Side-chain changes in a nanobody designed against a P-II family nitrogen regulator

The target is a P-II family nitrogen regulator, one of a group of small signalling proteins that coordinate nitrogen metabolism. Its site is a largely helical surface, where alanine and leucine side chains lie among acidic and polar ones, with a loop along one edge. All structures here are models, and every effect on binding is a prediction drawn from them rather than a measurement.

Target sequence: MTTQKIEAIIRVSALELVEEALKNAGVSGLTISRVRGYGAYRNYFRDDWTHRYARLEIFTSRAREIADLIVDSAHTGQAGDGIVAIEPVDEVIRIKTRDGFQSGED

Starting nanobody sequence: QVQLVESGGGLVQPGGSLRLSCAASGFTFSDYMMIWVRQAPGKGPEWIAYILRSGSIFRDDSTKGRFTISRDNAKNTLYLQMTSLKPEDTALYYCARPNQKEPNSLYRGPGTQVTVSS

Computed backbone of the complex, before any changes:
Amino acid sequence: MTTQKIEAIIRVSALELVEEALKNAGVSGLTISRVRGYGAYRNYFRDDWTHRYARLEIFTSRAREIADLIVDSAHTGQAGDGIVAIEPVDEVIRIKTRDGFQSGED
Amino acid sequence: QVQLVESGGGLVQPGGSLRLSCAASGFTFSDYMMIWVRQAPGKGPEWIAYILRSGSIFRDDSTKGRFTISRDNAKNTLYLQMTSLKPEDTALYYCARPNQKEPNSLYRGPGTQVTVSS
């Protein structure tokens, strides 16, 4: 098992620092989107809650290491810092080459 | 209050070595990732290396193999061991940690100058 998916929900206020840290760590496949939380419907009626979070998606063979980097970069210690999940992935296919990940598949 | 104070810089010949230190106070040092950044005249800041709470290390490729970051949590001190120094390593070197009070910023020290020249 060499490639996993990281999904992170972090404060937008931490996004630039996290992006810089990930860039310098050699992470090349990063997808970012703005998100709203459903478990916080009441937050839609306060300040710019819907602009407070970003979702990051990363496919990497260095999942624990990169997840720890995101946590350390985004941490404030206050409620609402977000979460990071590491998920198994059966296969990642590169569209350009039409190849799946090849490590350990004999 | 967060304080970071660098030392160990100076004038060194090409091929030489230096060990930079950063003394930290005003926060729980072991709870934070730490970063070494350098800035040469007329250039933007460059993140050289950082070390996580876990001890995991990330390095810029241009200094990989020559510069080693480490931390001693018992002494609240961050280190940068530099070897095989080159004139292009001439810069102000400072340590930093994430600043959660001001988004996308760092607490940093005043820095220590490293000058590599014959």
């Amino acid at each position: 098992m060499t490639t996993q998916k990281i999904e992170a929900i972090i404060r937008v206020s931490a996004l630039e620092l996290v992006e810089e840290a990930l860039k310098n760590a050699g992470v090349s496949g990063l997808t970012i989107s703005r998100v709203r939380g459903y478990g916080a419907y009441r937050n839609y009626f306060r300040d710019d809650w819907t602009h407070r979070y970003a979702r990051l998606e990363i496919f990497t063979s260095r999942a624990r290491e990169i997840a720890d980097l995101i946590v350390d970069s985004a941490h404030t210690g206050q409620a609402g810092d977000g979460i990071v999940a590491i998920e198994p992935v059966d296969e990642v296919i590169r569209i350009k080459t039409r190849d799946g990940f090849q490590s350990g598949e004999d | 209050q967060v304080q970071l104070v660098e030392s160990g810089g100076g004038l060194v010949q090409p091929g030489g070595s230096l060990r930079l230190s950063c003394a930290a106070s005003g926060f729980t040092f072991s709870d934070y990732m730490m970063i070494w950044v350098r800035q040469a005249p007329g250039k933007g800041p460059e993140w050289i290396a950082y070390i996580l709470r876990s001890g995991s290390i990330f390095r810029d490729d241009s200094t990989k193999g020559r510069f080693t970051i480490s931390r001693d949590n018992a002494k609240n001190t961050l280190y940068l061991q530099m070897t095989s120094l080159k004139p292009e390593d001439t810069a102000l070197y400072y340590c930093a940690r994430p600043n959660q009070k001001e988004p996308n910023s760092l607490y940093r020290g005043p820095g220590t100058q490293v000058t590599v020249s014959s």

Residues are numbered sequentially along each chain, not by an antibody scheme. The nanobody meets the target through its three variable loops, CDR1, CDR2 and CDR3, and its framework residue Trp47. Each variant is built on and compared with the reference, the best design so far, which is initially the starting nanobody.

The first variant has phenylalanine in place of Met33, a CDR1 residue resting against the target's Leu69, Asp72 and Ser73. Predicted affinity drops sharply, and no reliable binding arrangement emerges. A rigid ring may fit poorly where flexible methionine can adapt.

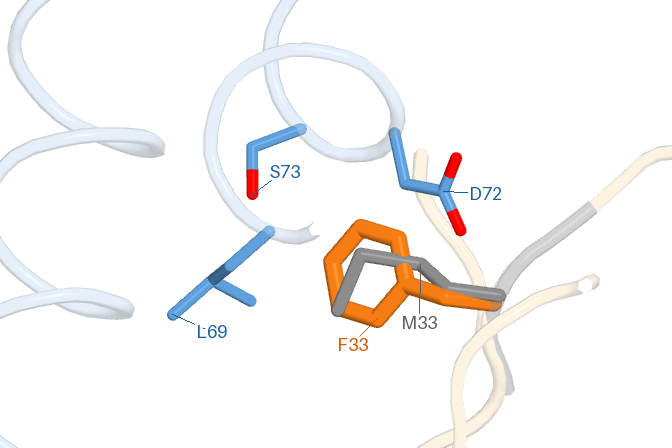
Phenylalanine (orange) in place of Met33 (gray), with target residues Leu69, Asp72 and Ser73 in blue. The close-ups each come from a single predicted structure, whose polar contacts are dashed; a bond that most other predictions lack is treated as absent in the text.

In CDR2, tyrosine in place of Leu52 is paired with leucine in place of Phe58. Leu52 touches the target's Asp68, Leu69 and Asp72, and Phe58 its Ala25, Glu65 and Leu69. Carrying both, the binder is expected to attach far less firmly. Its position becomes uncertain, perhaps because packing around target Leu69 changes in two places at once.

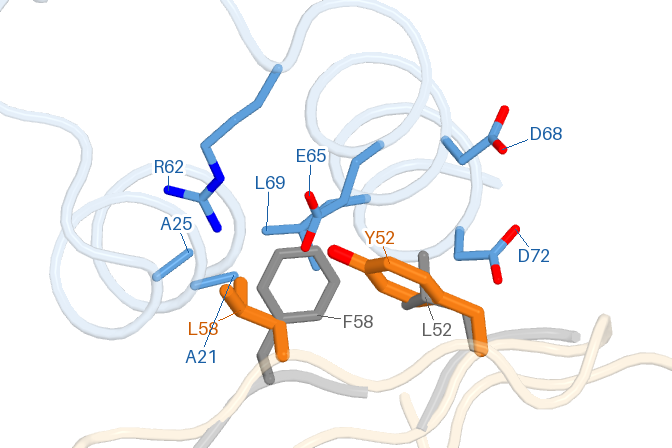
Tyr52 and Leu58, overlaid on the reference pose near target Ala25, Leu69 and Asp72.

Another variant has arginine in place of CDR2 Ser54, which grazes target Asp68, and isoleucine in place of CDR3 Gln100, which lies against target Thr76. With these, predicted binding holds steady, and neither is kept. Arg54 forms a salt bridge with Asp68, and Ile100 adds contact with target Ala14 and Ala74. However, the binder's Asn104 loses hydrogen bonds to the backbone of target Glu16 and Leu17, which may offset the gains.

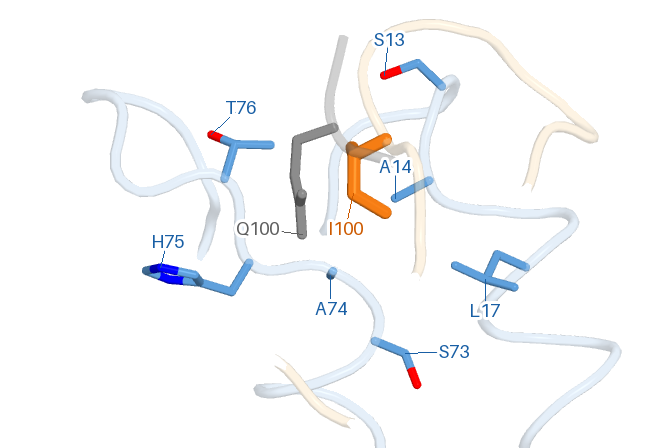
Isoleucine in place of Gln100, near target Ala14, Ala74 and Thr76.

Leucine in place of Phe58 returns alongside threonine in place of Gln100, at the contacts with target Ala25, Glu65, Leu69 and Thr76. The pair appears neutral for modelled binding and is not adopted. Leu58 no longer reaches Leu69, Thr100 stays on Thr76, and the binder's Asn104 gains contacts with target Ser13 and Ala14. Leucine's acceptability here suggests that Tyr52 was the main difficulty earlier.

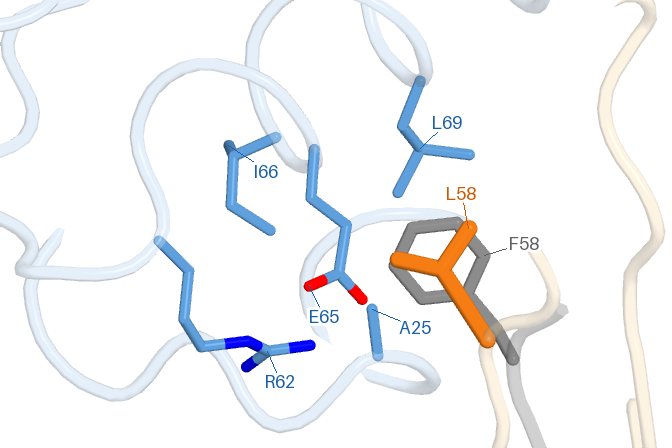
Leucine in place of Phe58, near target Ala25, Glu65 and Leu69.

Serine in place of Arg53 changes a CDR2 residue that holds target Asp72 through packing, a salt bridge and a hydrogen bond from its own backbone. With serine, the modelled binder holds the target less firmly. It adopts a different pose, in which Ser53 hydrogen-bonds to target Glu16, suggesting that the charge pair helps to orient the nanobody.

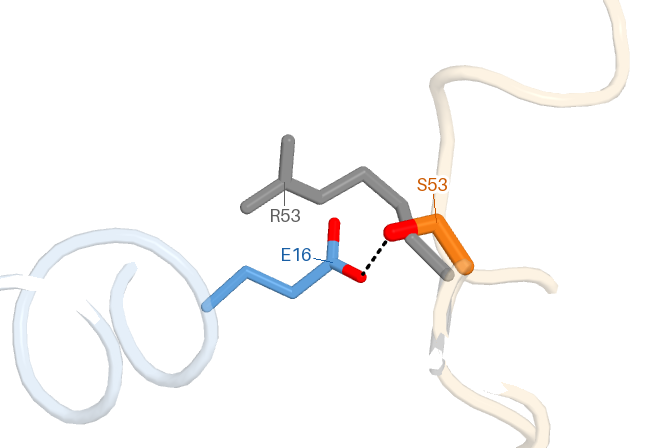
Serine in place of Arg53 near target Glu16, with the reference binder overlaid on the new pose.

Asparagine in place of Met33 sets a short amide against target Leu69, Asp72 and Ser73. Computed affinity falls steeply, and the complex has no dependable geometry. Asparagine probably lacks the reach and nonpolar surface to reproduce methionine's packing.

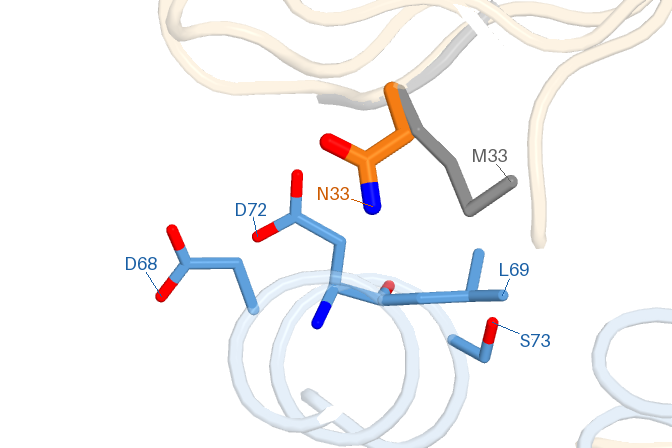
Asparagine in place of Met33, overlaid on the reference pose near target Leu69, Asp72 and Ser73.

Arginine in place of Tyr50 comes with phenylalanine in place of Leu52. Both original CDR2 residues touch target Leu69, and Tyr50 also meets target Asn24 and hydrogen-bonds to the backbone of Ala21 and Ala25. Carrying this pair, the binder is predicted to attach much more weakly and cannot be placed with confidence. Either added charge or added bulk beside Leu69 could be responsible.

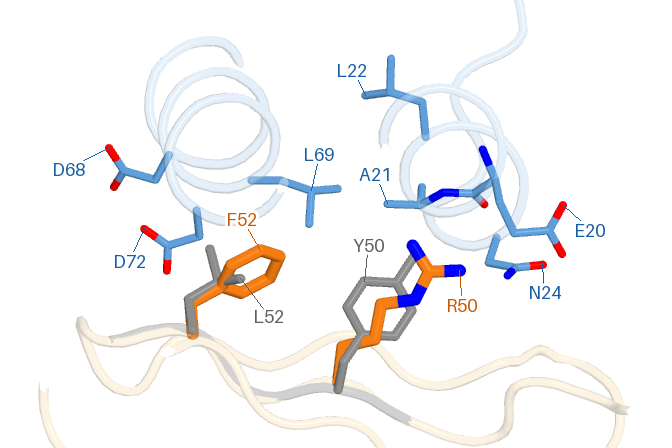
Arg50 and Phe52, overlaid on the reference pose near target Ala21, Asn24 and Leu69.

Histidine in place of Met33 presents a small polar ring to target Leu69, Asp72 and Ser73. With it, predicted binding weakens greatly, leaving no well-defined pose. Since polar and nonpolar rings fare alike, shape and flexibility seem to matter here.

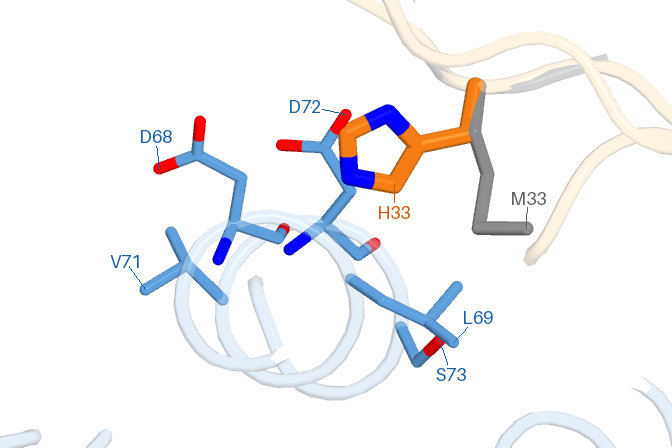
Histidine in place of Met33, overlaid on the reference pose near target Leu69, Asp72 and Ser73.

Arginine in place of Gln100 lengthens the side chain lying against target Thr76. Taken on its own, it appears to favor binding in the model, and this variant becomes the reference. Arg100 keeps the Thr76 contact, lies against target His75 and hydrogen-bonds to its backbone, while the binder's Asn104 gains a hydrogen bond to the backbone of target Ser13. The longer side chain probably engages more of the target's loop.

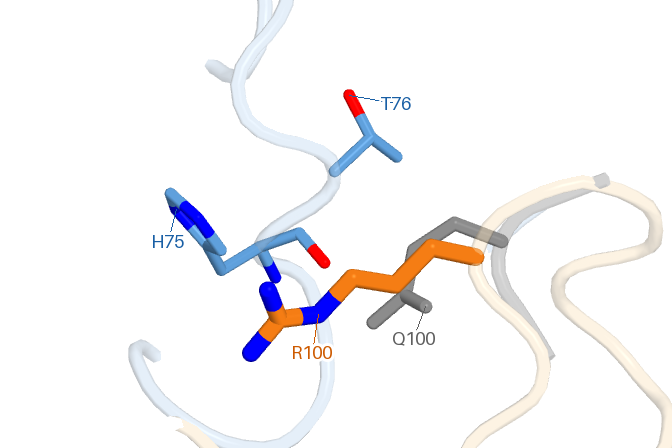
Arginine in place of Gln100, near target His75 and Thr76.

On this background, arginine in place of Met33, beside target Asp72 and Ser73, is combined with isoleucine in place of Pro98, a CDR3 residue touching target Leu17. With both, the binder is expected to hold the target far less firmly. No trustworthy pose results, despite the acidic partner available to arginine. Lost methionine packing or a less constrained CDR3 could explain this.

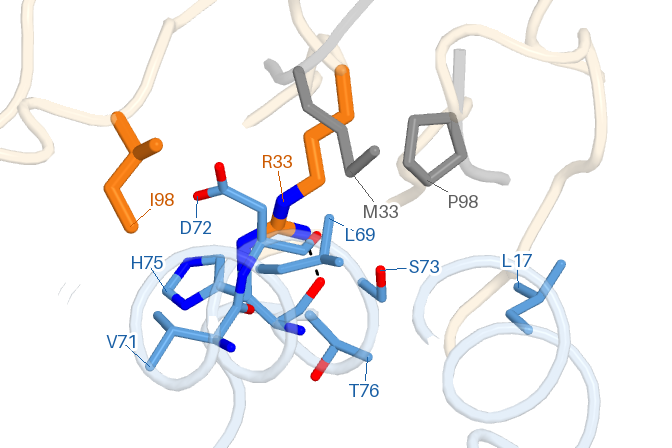
Arg33 and Ile98, near target Leu17, Leu69 and Asp72.

Phenylalanine in place of Arg53 puts an uncharged ring at the salt bridge with target Asp72. Predicted affinity is far lower, and the binding mode is unresolved. Together with the serine variant, this suggests that the position needs positive charge, for which bulk is no substitute.

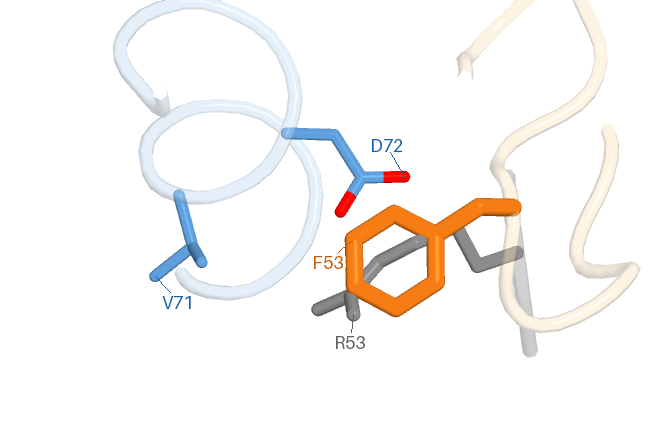
Phenylalanine in place of Arg53, near target Val71 and Asp72.

Methionine in place of Phe58, which touches target Ala25, Glu65 and Leu69, accompanies histidine in place of Arg100, which engages target His75 and Thr76. Carrying these, the binder is predicted to attach less firmly. Met58 gives up Ala25, His100 keeps only Thr76, and the binder's Leu106 leaves target Leu17. The loss of His75 is a plausible cause, though it is not isolated.

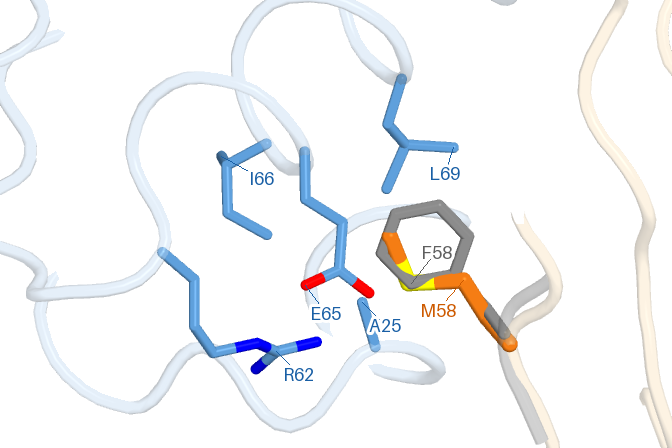
Methionine in place of Phe58, near target Ala25, Glu65 and Leu69.

The next variant has tyrosine in place of both Met33, beside target Asp72 and Ser73, and CDR3 Asn104, which hydrogen-bonds to the backbone of target Ser13, Glu16 and Leu17. With the tyrosines, computed binding weakens severely, and no convincing complex forms. The earlier rings at position 33 suggest that Tyr33 could suffice for this, so the effect of Tyr104 remains unknown.

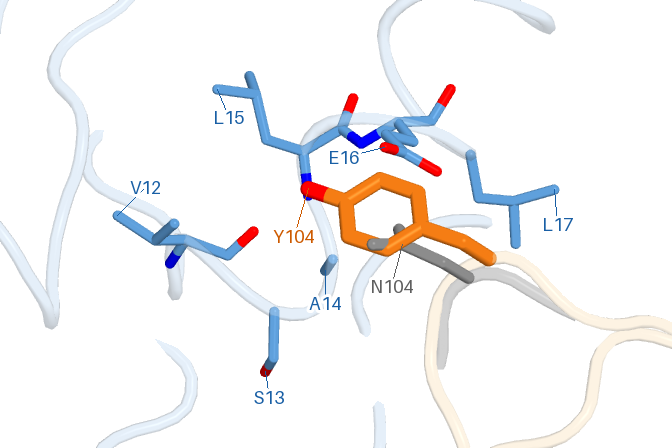
Tyrosine in place of Asn104, overlaid on the reference pose near target Ser13, Glu16 and Leu17.

Methionine in place of Tyr50, asparagine in place of Leu52 and methionine in place of Phe58 together alter the CDR2 residues around target Leu69. The set appears to disfavor modelled binding strongly, and the binder's placement is unreliable. Removing both rings and making position 52 polar probably dismantles a shared nonpolar contact.

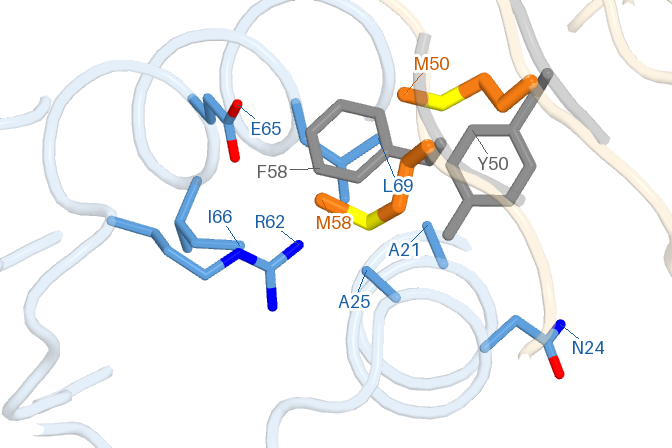
Met50 and Met58, overlaid on the reference pose near target Ala21, Ala25 and Leu69.

Histidine in place of Phe58, at target Ala25, Glu65 and Leu69, is paired with leucine in place of CDR3 Pro103, which touches target Ser13 and Ala14. With both, the modelled binder holds the target more firmly, and they join Arg100 in the reference. His58 retains Ala25 and hydrogen-bonds to target Arg62 and the Asn24 backbone, while Leu103 extends to target Thr76. The binder's Tyr50 trades its bonds to the target backbone for one to Glu65. The new polar contacts, leucine's wider reach, or both may account for the gain.

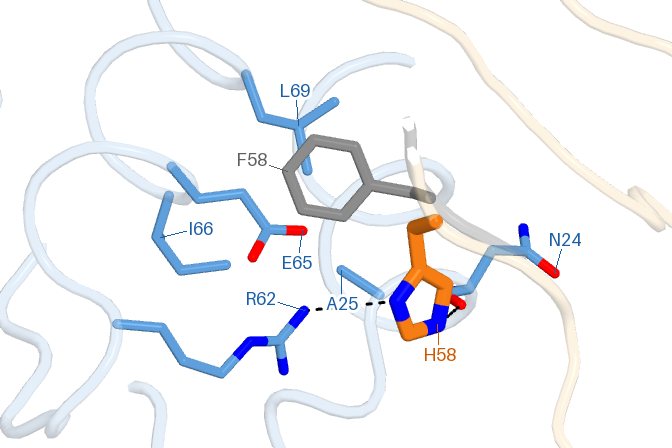
Histidine in place of Phe58, near target Asn24, Ala25 and Arg62.

Glutamine in place of Arg100, which now rests on target His75 and Thr76, restores the starting residue. Predicted affinity goes down, and Gln100 touches only Thr76. Because arginine shows no hydrogen bond to His75 in this reference, its advantage may lie in reaching and packing against that residue.

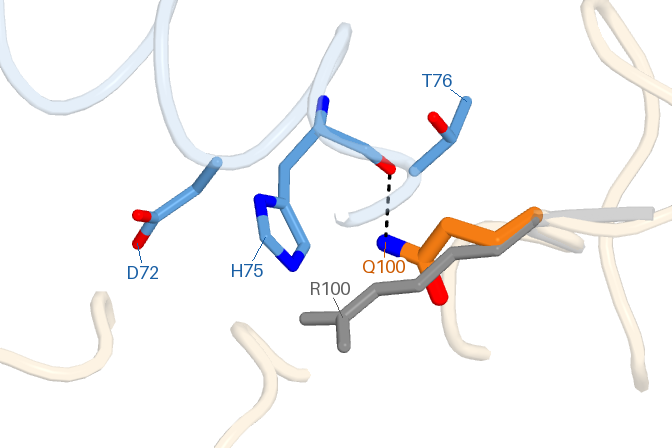
Glutamine in place of Arg100, near target Asp72, His75 and Thr76.

Within CDR3, asparagine in place of Leu103 is combined with valine in place of Leu106. The former leucine spans target Ser13, Ala14 and Thr76, and the latter meets target Leu17. Carrying the pair, the binder is expected to attach far less firmly. Asn103 only brushes Ser13, and Val106 scarcely reaches Leu17. Although Arg100 gains a hydrogen bond to target His75, the binder's Asn104 loses those to the backbone of target Leu15, Glu16 and Leu17. The leucines may therefore help to seat the loop between them.

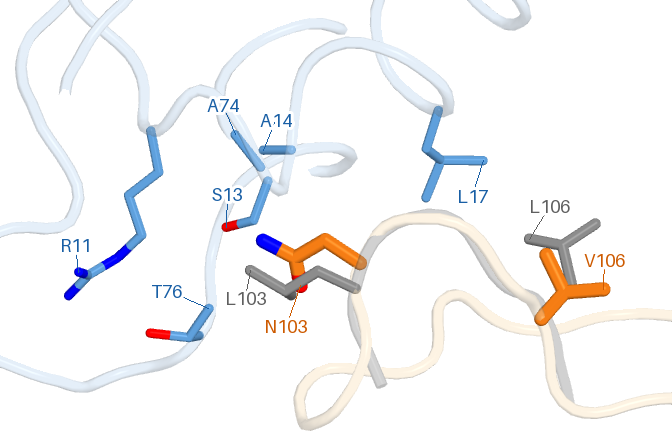
Asn103 and Val106, near target Ser13, Ala14, Leu17 and Thr76.

A further variant has isoleucine in place of Phe29, threonine in place of Ile57 and methionine in place of His58. Phe29, in CDR1, makes no consistent target contact, Ile57 in CDR2 grazes target Glu65, and His58 engages target Asn24, Ala25 and Arg62. With these, predicted binding improves, and all three pass into the reference. Ile29 still has no steady contact, Thr57 and Met58 only skim Glu65 and Asn24 respectively, and the binder's Met33 loses target Leu69. The contacts do not explain the improvement.

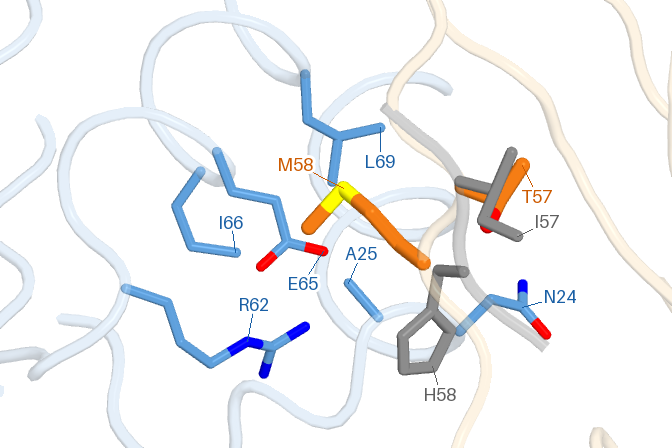
Thr57 and Met58, near target Asn24, Arg62 and Glu65.

Isoleucine in place of Met58, which skims target Asn24, is joined by histidine in place of Arg100 and proline in place of Leu103, residues that together cover target Ser13, Ala14, His75 and Thr76. The combination appears strongly unfavorable for computed binding. Ile58 sits against target Ala25, Glu65 and Leu69, and the binder's Tyr50 regains its hydrogen bond to target Ala21, but His100 keeps only Thr76 and Pro103 only Ser13. The CDR3 losses seem to outweigh the fuller CDR2 packing.

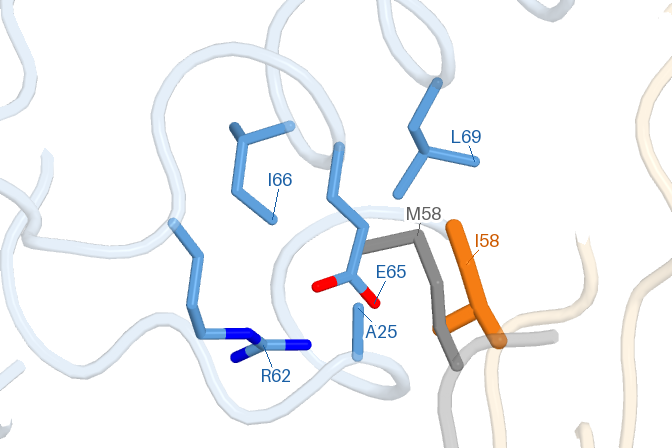
Isoleucine in place of Met58, near target Ala25, Glu65 and Leu69.

The best design overall differs from the starting nanobody by Ile29, Thr57, Met58, Arg100 and Leu103. Its interface is confidently modelled, and its predicted binding is far better than at the start.

Final nanobody sequence: QVQLVESGGGLVQPGGSLRLSCAASGFTISDYMMIWVRQAPGKGPEWIAYILRSGSTMRDDSTKGRFTISRDNAKNTLYLQMTSLKPEDTALYYCARPNRKELNSLYRGPGTQVTVSS

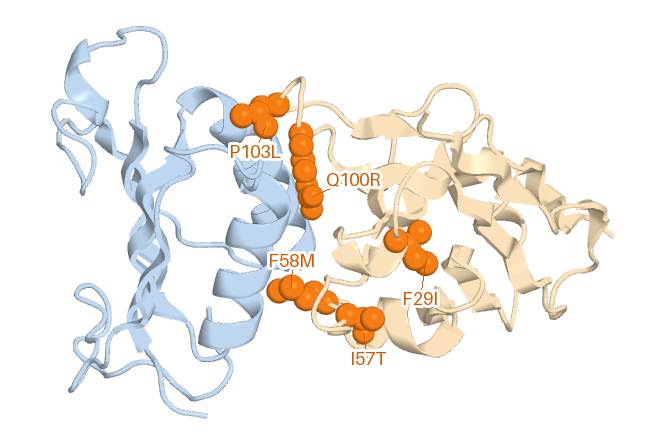
The final complex, with the target in pale blue, the binder in pale orange and side chains that differ from the start as orange spheres.

Against the target helix bearing Leu69 and Asp72, the predictions favor a binder with flexible, nonpolar Met33 and positively charged Arg53, both supported by single substitutions. Aromatic Tyr50 and aliphatic Leu52 cover target Leu69, though the evidence for them comes from combined changes. The binder's Trp47, never varied, lies along the target helix from Leu17 to Asn24.

In CDR3, the predictions favor the long Arg100 reaching target His75 and Thr76, the only gain traced to a single substitution. Less directly, they favor nonpolar leucines at 103 and 106, flanking an Asn104 that hydrogen-bonds to the target backbone. Binder position 58 is more permissive and seems not to need close packing. The changes they discourage are rings or short polar side chains at 33, loss of the charge at 53, joint replacement of Tyr50 and Leu52, and shorter CDR3 side chains that give up contact with the target.